# Designing a minibinder for a VapC toxin

A site that mixes greasy and charged side chains poses a chemical problem: a binder must shield the former from water without stranding the latter. Here the site spans helices and loops of a VapC family toxin from a type II toxin-antitoxin system of Halobacteriales. All structures and shifts in binding described below come from computation, not experiment.

Target sequence: MATYMVDAVALLRYLVDELPDAADEVFSRAEQGIDVLQAPDVQVAEALYQVDNGGVVAGIKLQGDPRETLRRLVTNGPVKVTSIGEHELAVFASEIDLYTMHDGLLASAHRVQNTKAIVTNDEAFSGEETVWN

Starting binder, 66 residues: SEEEERRLLAALRATLERLFAKYGDKSPRRRLIEERYRALPNPSIVEVRRAIGKMLRLGTVEVEEQ

Co-folded model of the target and the binder:
Amino acid sequence: MATYMVDAVALLRYLVDELPDAADEVFSRAEQGIDVLQAPDVQVAEALYQVDNGGVVAGIKLQGDPRETLRRLVTNGPVKVTSIGEHELAVFASEIDLYTMHDGLLASAHRVQNTKAIVTNDEAFSGEETVWN
Amino acid sequence: SEEEERRLLAALRATLERLFAKYGDKSPRRRLIEERYRALPNPSIVEVRRAIGKMLRLGTVEVEEQ
Repeated sequence: MATYMVDAVALLRYLVDELPDAADEVFSRAEQGIDVLQAPDVQVAEALYQVDNGGVVAGIKLQGDPRETLRRLVTNGPVKVTSIGEHELAVFASEIDLYTMHDGLLASAHRVQNTKAIVTNDEAFSGEETVWN
Repeated sequence: SEEEERRLLAALRATLERLFAKYGDKSPRRRLIEERYRALPNPSIVEVRRAIGKMLRLGTVEVEEQ
């Protein structure tokens, strides 16, 4: 059993079936209950916001219901939501010069949860263990 | 048991066929899901469940074609 952290872009690509193979395998293993896939609350909120407000992912303009999206991602889906709390903020503060705010909070959740890797295509995380292709 | 797995697979395939019949022509991405599924020589329970999930998730985020 391995545990992974995931960003909003990966969540959105999962919804439209446009994940590259390695990222898709992480989601598939989470669907089967073999591995654990976690997303910070702020990343889930970002994905829901983009579904409601017509965001674009992989060339696809989104138009949907954020309540049903949350159900398919979390309630009846493979993603476990992780809260950004005091422990995550302490790590964020200690590493504040490494990342922008949203990337820093993702990295902090990764460290506090001790996840194996971050599922992301963002090259800002080149210094971290990541899964994409 | 083998019989129980066969029954589950048949039920999942029936569900997926209903989704294809109802939604397969509603967008290019749903049509592509059907095409990729039908290219599989002998879909497993896992593969059928994945195709069902893909169809349902697209239904939450994509405008249906009229």

Each candidate is made from the template, the best design so far, and is compared with it. Changes carry forward only when a candidate becomes the template.

## Helix 3 and the nonpolar patch

What happens when binder Arg57 changes to Met and Val61 to Tyr? Predicted affinity is far lower. In the template, Arg57 hydrogen-bonds to target Tyr14 and forms a salt bridge with target Glu31, while Val61 nestles against target Leu15, Val51 and Leu62. Methionine lacks the charge and tyrosine may be too bulky, but the candidate has no reliable docked structure to confirm either idea.

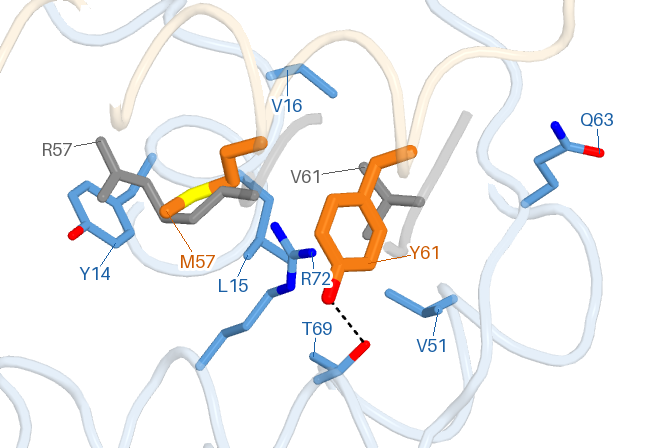
Binder Arg57 to Met and Val61 to Tyr near target Tyr14, Leu15 and Val51, with old side chains gray, new ones orange and target residues blue. Each close-up shows one of several predicted models, with close polar atoms joined by dashes; the text goes by what most predictions agree on, which may be fewer bonds.

How does the binder fare with Arg29 to Ser, Arg50 to His and Val61 to Ile? The trio is predicted to weaken binding greatly. Template Arg29, on helix 2, rests on target Ile60, and Arg50, on helix 3, pairs with target Asp24 and Glu31. Shorter, largely neutral replacements may forfeit these contacts, though the candidate's placement is uncertain.

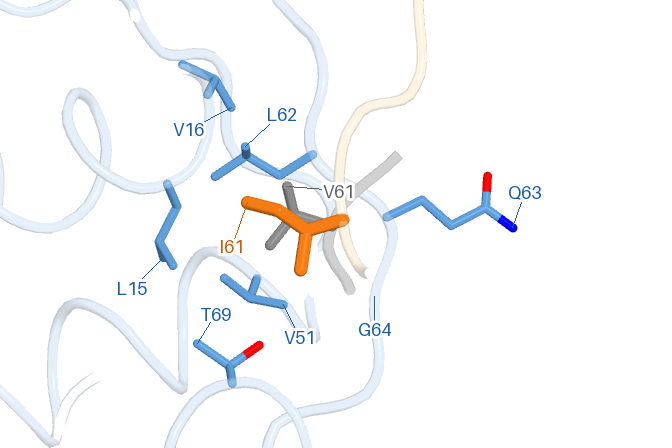
Binder Val61 to Ile beside target Leu15, Val51 and Leu62.

## The margins of the interface

What follows from binder Thr15 to Glu and Ile33 to Val? Predicted affinity is far higher, and this candidate becomes the template. Position 15, on helix 1, makes no lasting target contact with either side chain, and position 33, on helix 2, only grazes target Asp17 before and after. Binder Thr60 gains contact with target Thr69 and loses a backbone hydrogen bond to target Asp65. These contacts do not explain so large a gain.

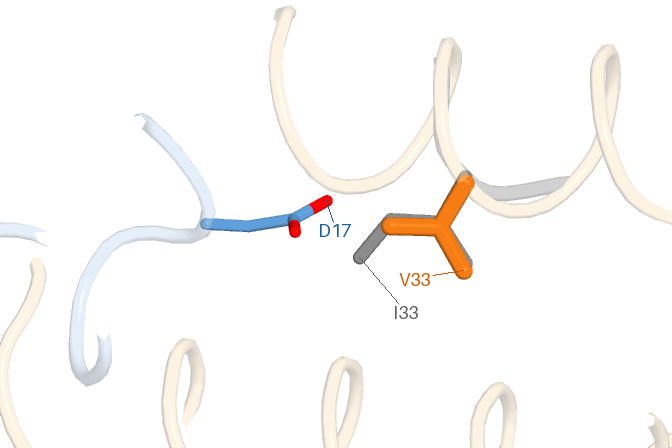
Binder Ile33 to Val near target Asp17.

## The charged rim

How do binder Arg29 to Ala, Arg57 to Pro and Glu62 to Arg work out? By the score, the candidate is far inferior. In the template, Arg29 now pairs with target Glu18, while Glu62, in the terminal loop, merely brushes the target. Alanine cannot keep that pairing, and proline removes the Arg57 charge and may distort helix 3. No dependable binding mode emerges to tell these causes apart.

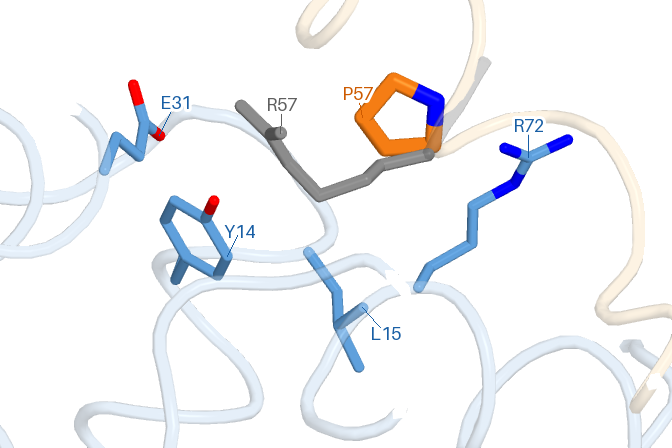
Binder Arg57 to Pro, overlaid on the template's pose, with target Tyr14, Leu15, Glu31 and Arg72.

What if binder Val33 returns to Ile, along with Arg50 to Tyr and Glu62 to Trp? Binding is predicted to weaken sharply. Tyrosine cannot reproduce the salt bridges from Arg50 to target Asp24 and Glu31. That is a plausible cause, but the modelled complex is unreliable and the other changes may contribute.

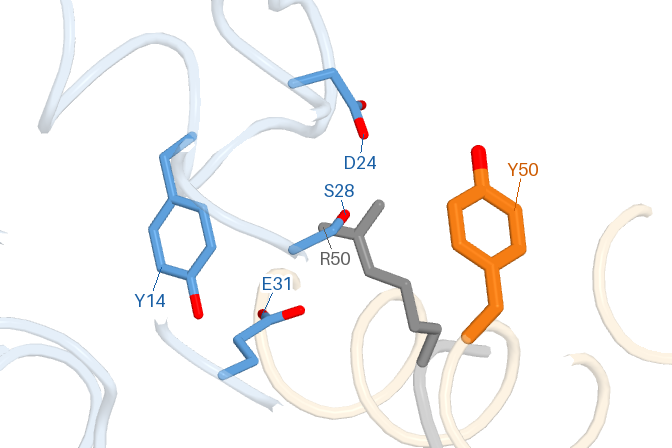
Binder Arg50 to Tyr near target Asp24, Ser28 and Glu31.

Where do binder Arg18 to Pro and Leu56 to Glu lead? Predicted affinity is essentially unchanged, so the template stays. Position 18, on helix 1, has no persistent target contact either way. Glu56 lies against target Arg72 as leucine does and adds a salt bridge, whose benefit may be offset by the cost of shedding water or by the proline.

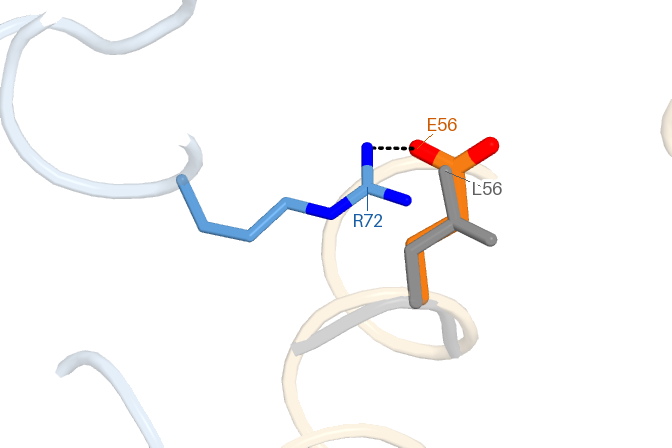
Binder Leu56 to Glu beside target Arg72.

What is the effect of binder Arg36 to Met, Arg57 to Lys and Glu62 to Leu? The candidate has much lower predicted affinity. Lys57 still meets target Tyr14, Leu15 and Arg72, but the salt bridge to target Glu31 is gone. Met36 gives up a faint contact with target Asp17, and Leu62 only skims the target. Positive charge alone may be insufficient at position 57, where arginine offers longer reach and more hydrogen-bond donors, though this change is not isolated.

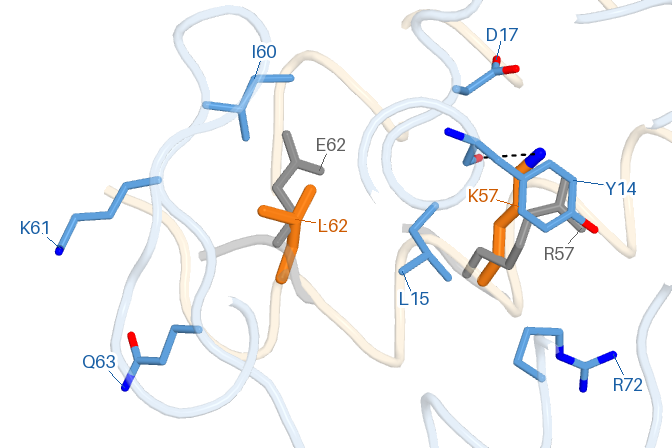
Binder Arg57 to Lys and Glu62 to Leu with target Tyr14, Leu15, Ile60 and Gln63.

## Helix 2 and the target's acidic residues

How does pairing binder Arg29 to Lys with Val48 to Thr turn out? It is far inferior by the score. Template Arg29 contacts target Glu18 and Ile60, whereas Val48 has no regular partner on the target. Lysine retains the charge, and polar threonine might unsettle helix 3, but without a trustworthy complex the contacts leave the loss unexplained.

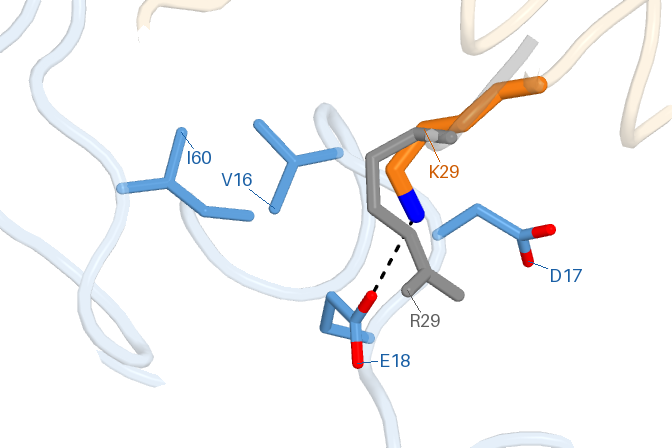
Binder Arg29 to Lys near target Asp17, Glu18 and Ile60.

What comes of binder Arg29 to His, Arg50 to Glu and Val63 to Gly? Together they are predicted to weaken binding severely. On the template's geometry, Glu50 would face target Asp24 and Glu31, probably turning attraction into repulsion. Glycine also removes the valine side chain that lies by target Gln63. The candidate's own arrangement is unresolved.

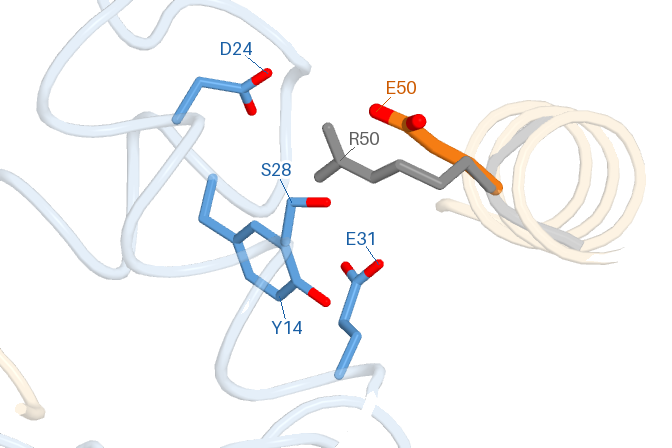
Binder Arg50 to Glu, overlaid on the template's pose, with target Asp24, Ser28 and Glu31.

And if binder Arg29 and Arg36 both change to His? Predicted affinity is much lower. His29 still touches target Glu18 and Ile60 but makes no salt bridge, and His36 loses the light contact with target Asp17. Binder Val46 also parts from target Gln32. Histidine is mostly neutral, so reduced positive charge beside this acidic loop is a reasonable explanation.

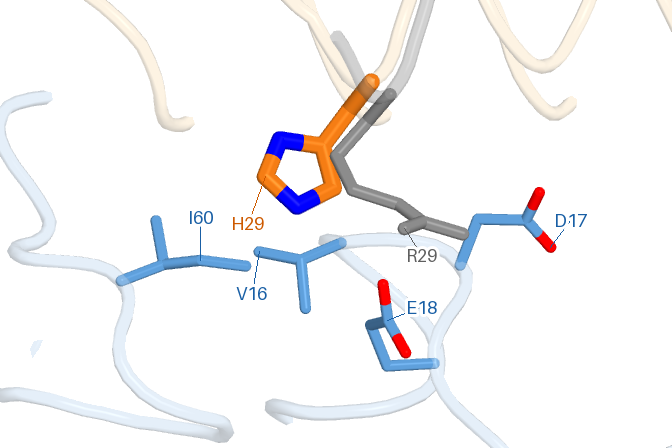
Binder Arg29 to His near target Asp17, Glu18 and Ile60.

What do binder Arg29 to Lys, Leu56 to Glu and Gly59 to Ile do together? They are predicted to strengthen binding, and all three enter the template. Lys29 keeps the Glu18 salt bridge and Ile60 contact on the target and adds a hydrogen bond to the backbone of target Asp17. Glu56 pairs with target Arg72, and binder Val63 gains a backbone hydrogen bond to target Lys61.

Ile59 makes no lasting target contact, but replacing flexible glycine may steady helix 3. The other two changes each appear in earlier candidates that bring no gain, so context seems to matter and none can take sole credit.

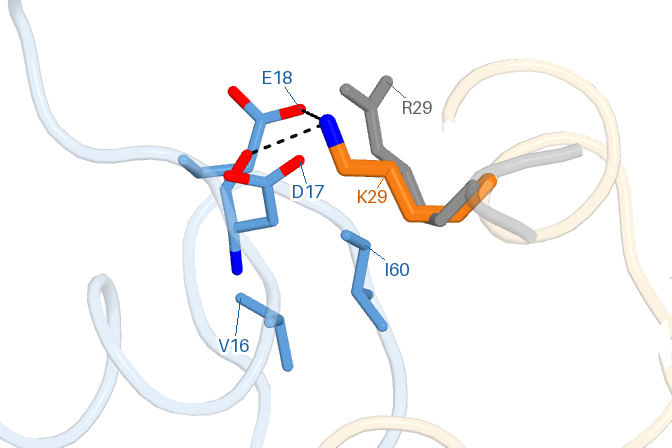
Binder Arg29 to Lys with target Val16, Asp17, Glu18 and Ile60.

## The end of helix 3 and its neighbours

How does the binder respond to Lys29 to Tyr and Val61 to Ala? Its predicted affinity is far lower. Tyrosine cannot form the salt bridge with target Glu18, and alanine probably underfills the space among target Leu15, Val51 and Leu62. Both are inferences, since the candidate finds no convincing fit.

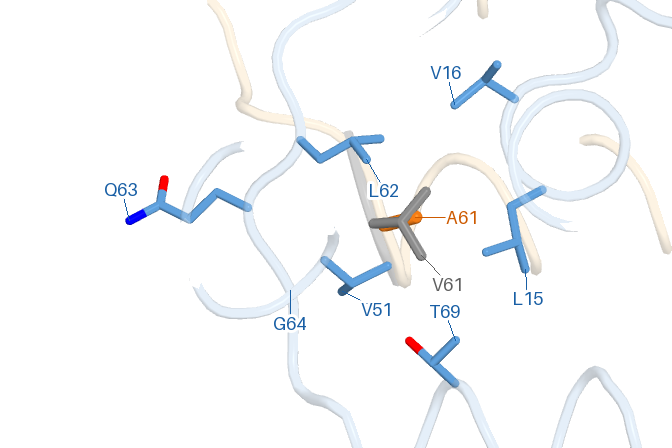
Binder Val61 to Ala beside target Leu15, Val51 and Leu62.

What about binder Lys29 to Tyr with Val61 to Phe and Glu62 to Gln? This set is far inferior by the score. The charge at position 29 again disappears, phenylalanine may crowd the patch that valine occupies, and glutamine may alter the contact between Glu62 and target Ile60. The new contacts are too uncertain to read.

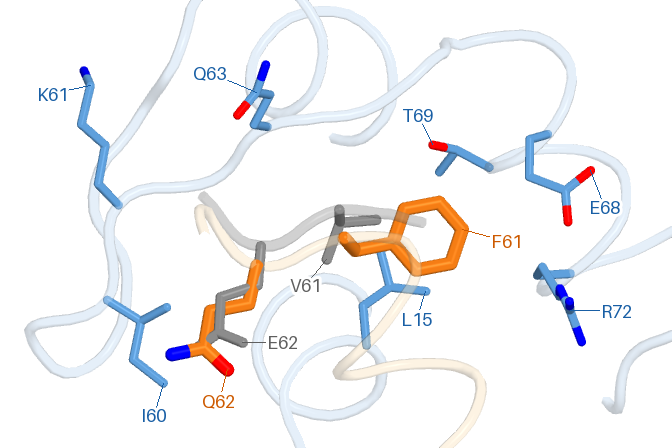
Binder Val61 to Phe and Glu62 to Gln near target Leu15, Ile60 and Gln63.

Which way do binder Arg57 to Glu and Leu58 to Ile move the prediction? They are predicted to weaken binding greatly. Glutamate would put a negative charge where Arg57 pairs with target Glu31, and isoleucine reshapes the side chain resting on target Val16. Charge reversal seems the likelier cause, although the docking is inconclusive.

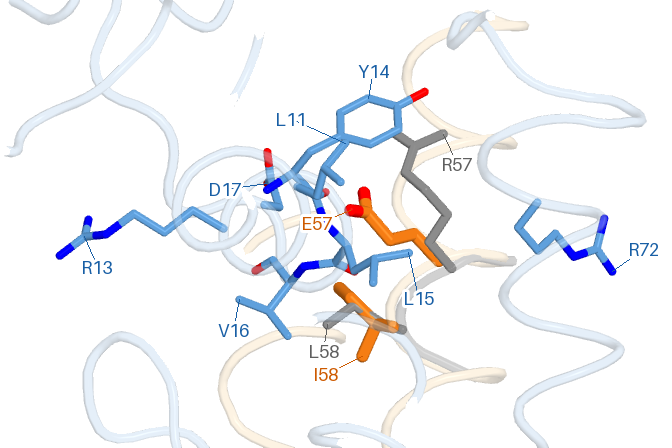
Binder Arg57 to Glu and Leu58 to Ile, overlaid on the template's pose, with target Tyr14, Leu15 and Val16.

What results from binder Glu56 to Arg and Val61 to Lys? Predicted affinity ends up far lower. No clear binding mode appears, but in the template's arrangement Arg56 would face the like charge of target Arg72. Lys61 would carry a charge into the nonpolar patch, which is usually costly.

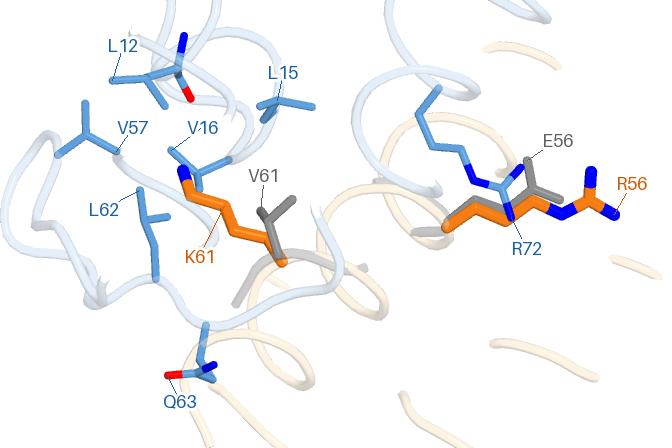
Binder Val61 to Lys and Glu56 to Arg, overlaid on the template's pose, with target Leu15, Leu62 and Arg72.

How does a binder with Arg50 to Val, Glu56 to Lys and Val61 to Ile compare? By the score it is greatly inferior. Val50 loses the salt bridges to target Asp24 and Glu31, and Lys56 sets a positive charge beside target Arg72. Ile61 keeps its backbone hydrogen bond to target Gln63 but trades target Leu62 for Val16 and Thr69. Poorer charge matching probably contributes, while isoleucine's share is unknown.

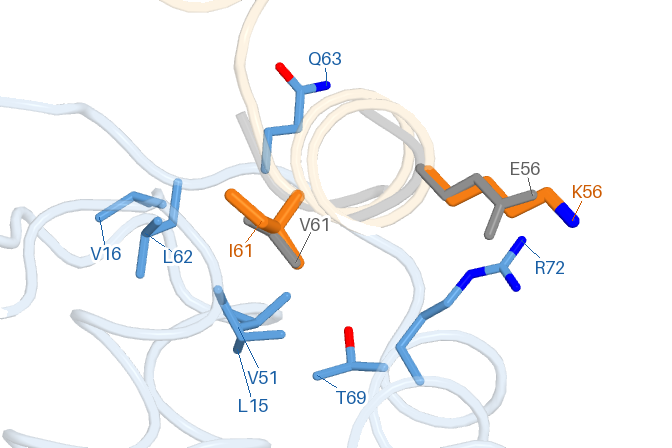
Binder Val61 to Ile and Glu56 to Lys near target Leu15, Val51 and Arg72.

## The whole interface

The best design carries Thr15 to Glu, Arg29 to Lys, Ile33 to Val, Leu56 to Glu and Gly59 to Ile. Its predicted affinity is far higher than the starting binder's, and its interface is modelled with confidence.

Final binder: SEEEERRLLAALRAELERLFAKYGDKSPKRRLVEERYRALPNPSIVEVRRAIGKMERLITVEVEEQ

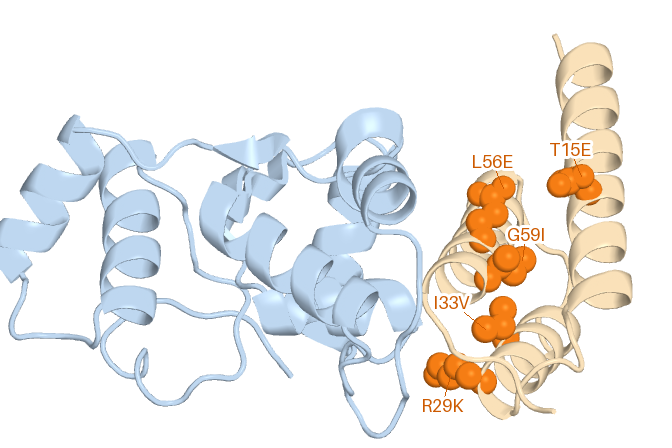
The final complex, with the target pale blue, the binder pale orange and side chains that differ from the start as orange spheres.

The predictions favor positive binder side chains along the target's acidic rim: Arg50 facing target Asp24 and Glu31, Arg57 reaching target Glu31 and Tyr14, and lysine or arginine at position 29 beside target Glu18. Binder Lys54, never varied, pairs with target Asp17. Opposite target Arg72, binder position 56 accepts glutamate or leucine.

They also favor a compact nonpolar valine at binder position 61, against target Leu15, Val51 and Leu62, with binder Leu58 covering target Val16. Backbone hydrogen bonds from binder Val61 and Val63 fasten onto the target's loop. Binder Glu15, Val33 and Ile59 accompany predicted gains despite little or no direct contact.

Because every candidate combines changes, single-position rules remain inferences. Within that limit, the predictions argue against removing or reversing the rim-facing positive charges, placing a positive charge opposite target Arg72, or putting a tiny, aromatic or charged side chain at binder position 61.